# Designing a minibinder for a bacterial inorganic pyrophosphatase

The target was a bacterial inorganic pyrophosphatase: MFARRDYIRDYMMIPPGTGEAAVVNVIVEIPKGRRNKYEVDKVTGLIKLDRYLYSSAVYPGDYGFIPQTLAEDGDPLDALVMVNEATFSGCLIEARVVGIFRMKDKGFNDFKVLAVPHKDPLFAHIKKLEDVPVHFVREVEFFFTTYKQLEGVSVEALGWASSEEGTSEVRSSVDRFRSSLGNVRD

The starting minibinder was: DKIELAREFLRVANEFLERFGDEELLEKVKKITAEDLVEKFKKDGYKELFEKLKRQVRRALKKIDSYSLREKRKLYRLQYQMVRLEFKLKRAQ

The predicted pose of the binder on its target:
Amino acid sequence: MFARRDYIRDYMMIPPGTGEAAVVNVIVEIPKGRRNKYEVDKVTGLIKLDRYLYSSAVYPGDYGFIPQTLAEDGDPLDALVMVNEATFSGCLIEARVVGIFRMKDKGFNDFKVLAVPHKDPLFAHIKKLEDVPVHFVREVEFFFTTYKQLEGVSVEALGWASSEEGTSEVRSSVDRFRSSLGNVRD
Amino acid sequence: DKIELAREFLRVANEFLERFGDEELLEKVKKITAEDLVEKFKKDGYKELFEKLKRQVRRALKKIDSYSLREKRKLYRLQYQMVRLEFKLKRAQ
């Protein structure tokens, strides 16, 4: 018995990864090239329009979160997936972590994992931050440091870090989630 | 805002306890207001409540295979929401 339940989007049941190091699941909220700030509503599970970005900037990649994680800001750990063609809100991408952008928003760490589609041959050669086109890295940083300026919000860029540091933050966020409520360990 | 976070946490905790938790703890949590929760956070007075909730969530998760798919989804959603809200409430102290 399976067909009717296949239509229910329940990202909370999706694990943060497949067990392979540096490979995570990303639930897309905002597709590449969009200005609408879509978010998964944590109460209903629906894709909710939060707002339209005030600037002409668009998301430079598919943007979302890694399920079953807890970042230092109290939300799931965010990820930007470098894609050739945009996906869609609610899409699940199996992504390889290649770096992490560190920043602070309102005094709290607000890190952005940078990843690529793990099984896409177009990205097979991109395994670490140094393999990512430099202009793309600069575009991502520019986007996240400026996209809220017209809303009166400024952010503090702390810089880029390696794929190893990105994987470490994923692991820390998984551990933080598991230690918060009810997760059984040994 | 602390009050709004507390109100949302209590709503989620009540929903969890109604389906998956002990009636005794549900009756206690139903009597807690958002204002009470915020005030007792300042006094570290809800540590025991959060530990009780953690134990009941853990117990429910251990029985996850006995639930229908719909119930599993509800349990995971409620667990996730409580984790987020507890973290945000602690940070707002």

Every structure and binding outcome described here was predicted by computation, and none was measured.

## The binder's C-terminal helix

The first mutant, V83F, was predicted to impair binding compared with the starting design, which served as the initial reference. Phenylalanine added aromatic bulk to helix 5, the binder's last helix, but neither sequence docked reliably, so no contact could explain the result.

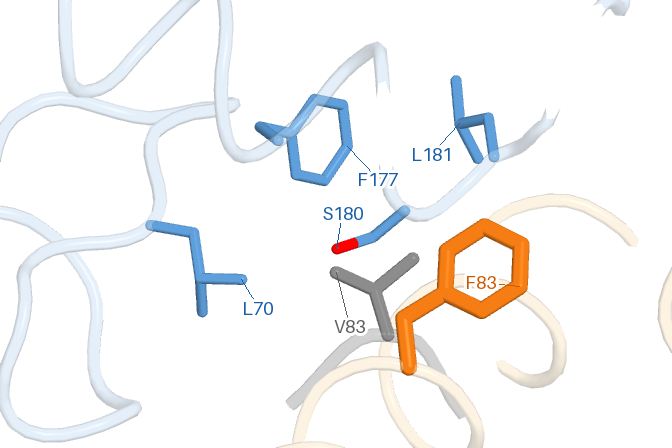
V83F near target Leu70, Phe177, Ser180 and Leu181, with the old side chain in gray, the new one in orange and target residues in blue. The close-ups each come from a single predicted structure, whose polar contacts are dashed; the description keeps to bonds found in a majority of the models.

With K88E, predicted binding was weaker. The mutation reversed a charge farther along that helix, and the binder's placement remained uncertain.

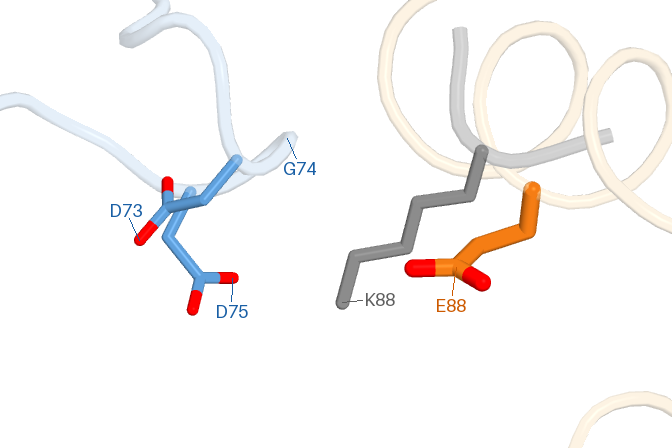
K88E beside target Asp73, Gly74 and Asp75.

Combining R11D, Y80M and V83F had a negative predicted effect. There was again no dependable model of the complex to show why.

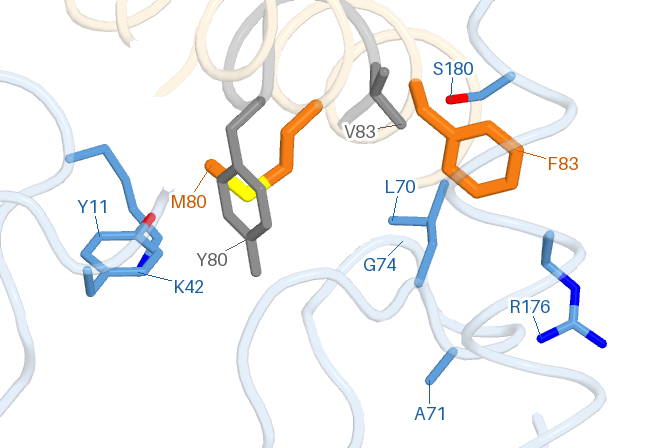
Y80M and V83F with target residues including Tyr11, Lys42, Leu70 and Ser180.

The double mutant Q81E and F87L was expected to be a weaker binder too. It added an acid and trimmed a ring to a branched chain without settling on the target.

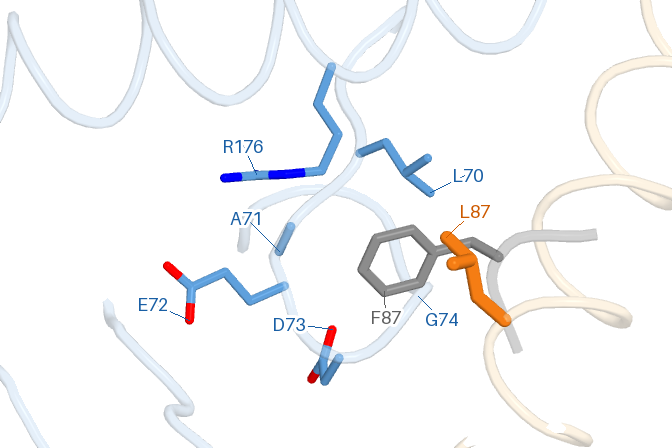
F87L near target Leu70 to Gly74 and Arg176.

R84Y and F87A together were predicted to improve binding, and this mutant became the reference. The binder now had a well-defined position. Its Tyr84 lay against target Lys42, Leu70, Asp75, Pro76 and Phe177 and hydrogen-bonded to the backbone of Thr69, while its Ala87 fitted against target Leu70 and Gly74.

Tyrosine offers a broad ring tipped with a hydroxyl, which plausibly suited this partly hydrophobic, partly polar site. Alanine may have let the helix approach more closely, though the two contributions could not be separated.

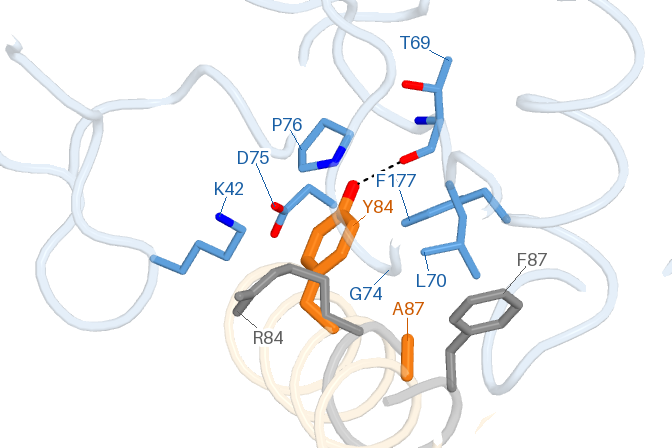
R84Y and F87A among target Lys42, Thr69, Leu70, Gly74, Asp75, Pro76 and Phe177.

## The surface around target Met12 and Lys42

Predicted binding was much weaker with E8K, Y80R and K88L, and the binder lost its defined placement. In the reference, its Tyr80 had rested on target Tyr11, Met12, Gln68 and Phe177, with hydrogen bonds to the Met12 and Gln68 backbones. Binder Lys88 had formed a salt bridge with target Asp75, despite lying near the like-charged Lys42, and binder Glu8 had only grazed target Val43. Losing both an aromatic anchor and a charge pair probably hurt, but no single mutation could be blamed.

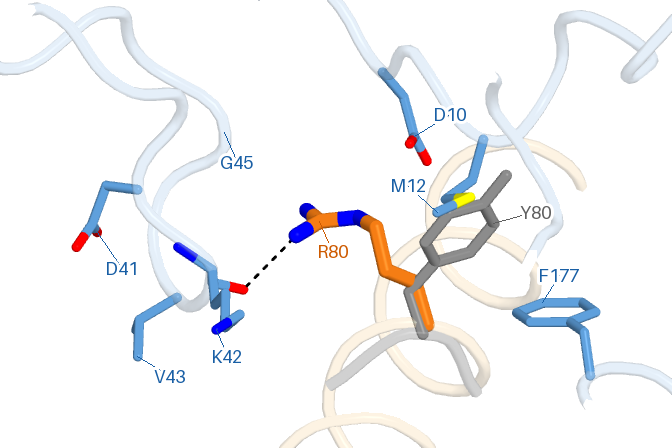
Y80R with target residues including Asp10, Met12, Lys42, Val43 and Phe177.

F9Y, L61V and Q81D were jointly predicted to impair binding. Binder positions 9 and 61 had no lasting target contact before or after. Gln81 had brushed target Lys42 and Val43, whereas Asp81 brushed only Lys42. Elsewhere, binder Tyr80 lost its packing on target Tyr11, and binder Arg58 gained a hydrogen bond to the target's Gly182 backbone. These small changes gave no clear cause.

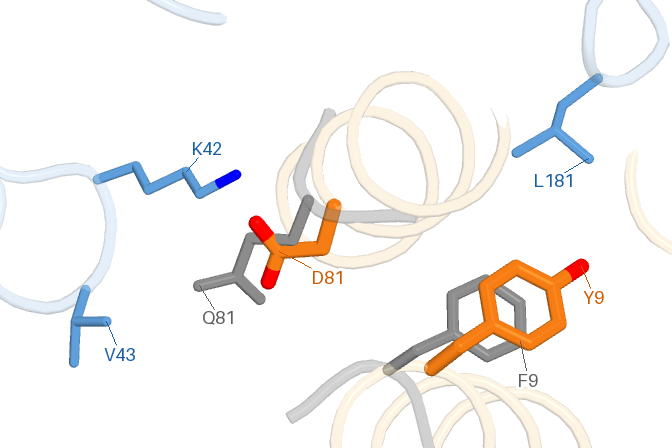
Q81D and F9Y with target Lys42, Val43 and Leu181.

Q81L was expected to make a much stronger binder and was carried forward. Leu81 itself made only glancing contact with target Lys42, but the whole binder shifted. Its Leu5 now packed against Lys42, and its Arg77 hydrogen-bonded to the backbones of target Lys42 and Val43. In exchange, binder Tyr80 gave up its contacts with target Gln68 and Phe177.

The benefit therefore seemed indirect. A nonpolar, helix-friendly leucine may have seated helix 5 better than glutamine did. That would fit the weaker predictions with glutamate or aspartate here, although both came with other mutations.

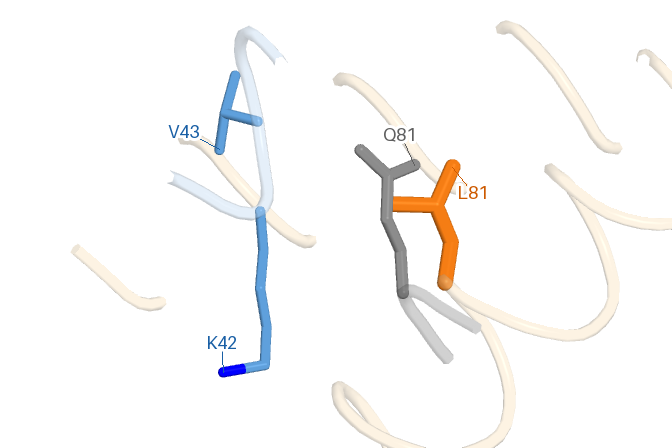
Q81L beside target Lys42 and Val43.

L61R with R73A left predicted binding about the same, so the Q81L mutant remained the reference. Binder Arg73 had packed on target Asp10 and Met13 and formed a salt bridge with Asp10, while alanine scarcely reached Met13. Position 61 lost its faint contact with target Leu181, and binder Val83 gained packing there. The salt bridge appeared dispensable in this combination.

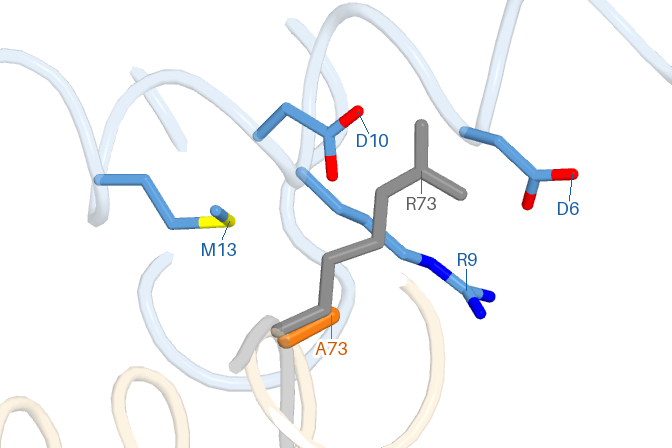
R73A facing target Asp6, Arg9, Asp10 and Met13.

The predicted effect of L5Q was neutral, and it was not kept. On the binder's first helix, glutamine covered target Lys42 and Val43 as leucine had, although binder Tyr80 lost contact with target Tyr11. This spot apparently accepted a polar side chain of similar size.

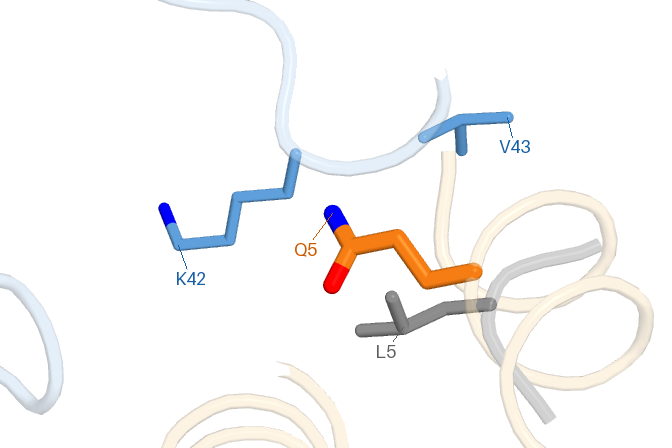
L5Q against target Lys42 and Val43.

## The site between target Leu70 and Phe177

Y84V was predicted to impair binding severely. Valine kept contact with target Lys42 but lost Leu70, Asp75, Pro76 and Phe177, along with the hydrogen bond to Thr69. Binder Ala87 gained packing on target Leu70, and binder Lys88 came up against the similarly charged target Lys42. This single mutation showed how much the model depended on Tyr84, most likely because a short side chain without a hydroxyl could neither fill the site nor bond to its backbone.

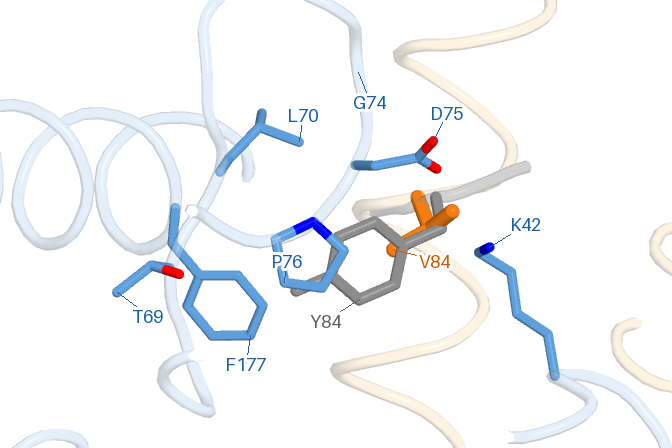
Y84V among target Lys42, Thr69, Leu70, Gly74, Asp75, Pro76 and Phe177.

Next door, V83I made no appreciable difference to predicted binding, and valine stayed. Isoleucine retained the packing on target Phe177 and Ser180 but lost Leu70, so its extra carbon brought no evident benefit.

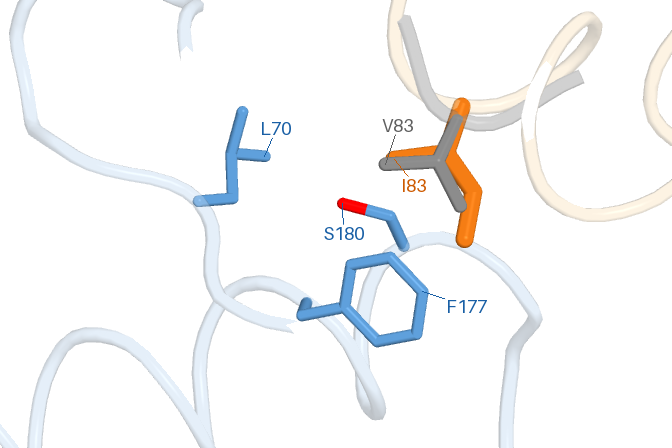
V83I with target Leu70, Phe177 and Ser180.

The mutant carrying R58T and Y84I was expected to be a far weaker binder. Ile84 reached only target Lys42 and Pro76 and could not make tyrosine's hydrogen bond. On binder helix 4, Arg58 had stretched across target Leu181, Gly182 and Val184, whereas threonine met just Val184. Binder Tyr80 and Ala87 also lost target Tyr11 and Gly74, respectively, and binder Lys88 again approached target Lys42. Given the Y84V result, removing the tyrosine could account for much of the decline, leaving the cost of R58T unknown.

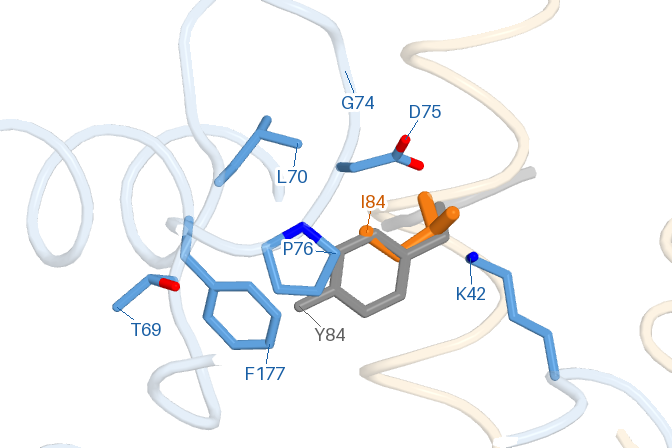
Y84I among target Lys42, Thr69, Leu70, Gly74, Asp75, Pro76 and Phe177.

## The flanks near target Val43, Met13 and Leu181

Predicted binding was essentially unchanged by E4Q and R59E, and neither was retained. Binder position 4 skimmed target Val43 with either side chain, and position 59 had no persistent partner. Binder Arg58 lost its packing on target Val184. Charge seemed to matter little at these two peripheral positions.

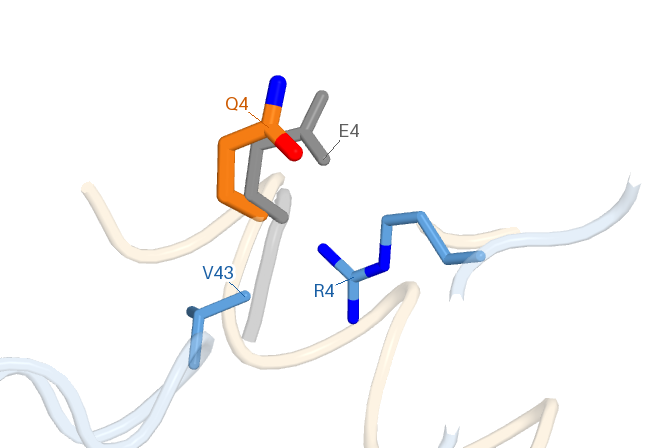
E4Q near target Arg4 and Val43.

R11K, K72A and R73I together had a negative predicted effect. Binder Lys11 no longer sat near target Arg4 as Arg11 had, which should have eased repulsion. However, Ala72 lost lysine's light contact with target Met13, and Ile73 kept Met13 but lost the packing and salt bridge with target Asp10. Since the earlier R73A mutant had tolerated losing that bridge, it was unlikely to be the whole explanation.

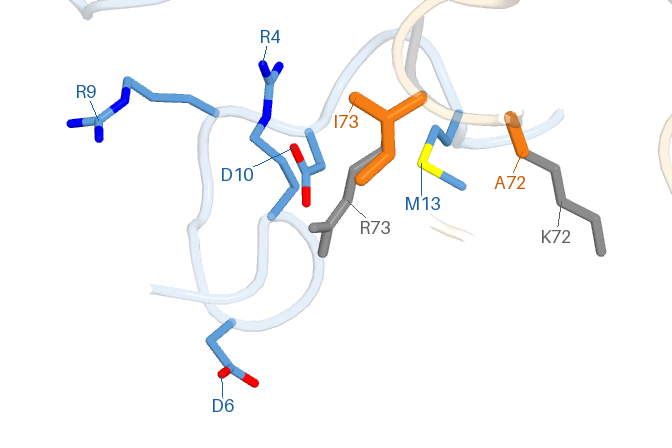
R73I and K72A with target Arg4, Asp6, Arg9, Asp10 and Met13.

With I3E, Q79M and L85T, predicted binding was stronger, and all three were kept. Binder positions 3 and 85 made no sustained target contact in either form. Met79 lay on target Phe177 and Leu181 as Gln79 had, but its nonpolar chain was plausibly a better match for those hydrophobic residues. Binder Tyr80 regained its packing on target Gln68 and Phe177 and its hydrogen bond to the Gln68 backbone. It left target Lys42, and binder Val83 left target Leu70. The gain could not be assigned to any one mutation.

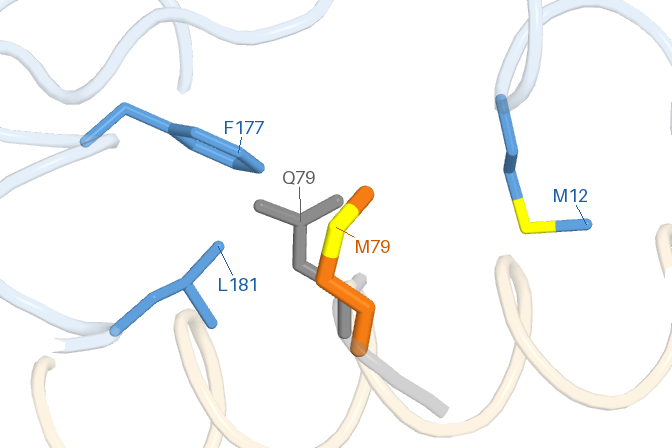
Q79M with target Met12, Phe177 and Leu181.

## The whole interface

That last mutant was the best design overall, carrying I3E, Q79M, Q81L, R84Y, L85T and F87A. It had a confidently modelled interface and was expected to be a much stronger binder than the starting design.

Its sequence was: DKEELAREFLRVANEFLERFGDEELLEKVKKITAEDLVEKFKKDGYKELFEKLKRQVRRALKKIDSYSLREKRKLYRLMYLMVYTEAKLKRAQ

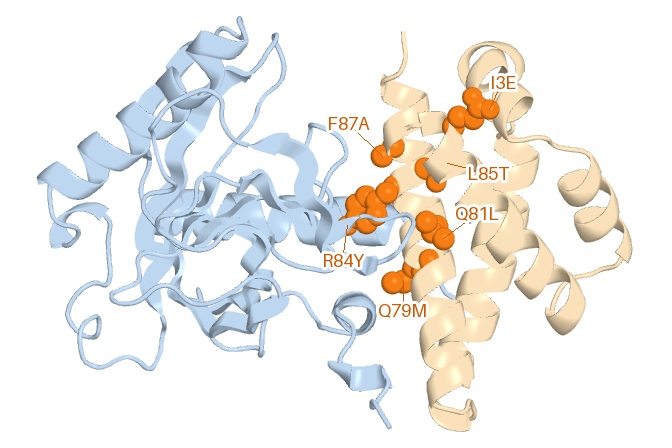
The final complex, with the target in pale blue, the binder in pale orange and side chains that differ from the start as orange spheres.

The predictions favored an interface built on binder helix 5. The clearest requirement was Tyr84, spanning target Lys42, Leu70, Asp75, Pro76 and Phe177 while bonding to the Thr69 backbone. Binder Tyr80 formed a second aromatic anchor on target Tyr11, Met12, Gln68 and Phe177, though it was never changed alone. Around these, the models favored a small residue at binder position 87, valine or isoleucine at 83, leucine at 81 and, less certainly, methionine at 79.

Basic binder residues lined the edges of the final model: Lys88 paired with target Asp75, Arg73 with Asp10, and Arg55 and Arg58 with Asp186, while Arg77 bonded to the Val43 backbone. Their individual value was less well established.

Above all, the predictions argued against replacing Tyr84 with a short aliphatic side chain. More tentatively, they disfavored phenylalanine at binder position 83, acids at 81 or 88, and giving up the ring at 80.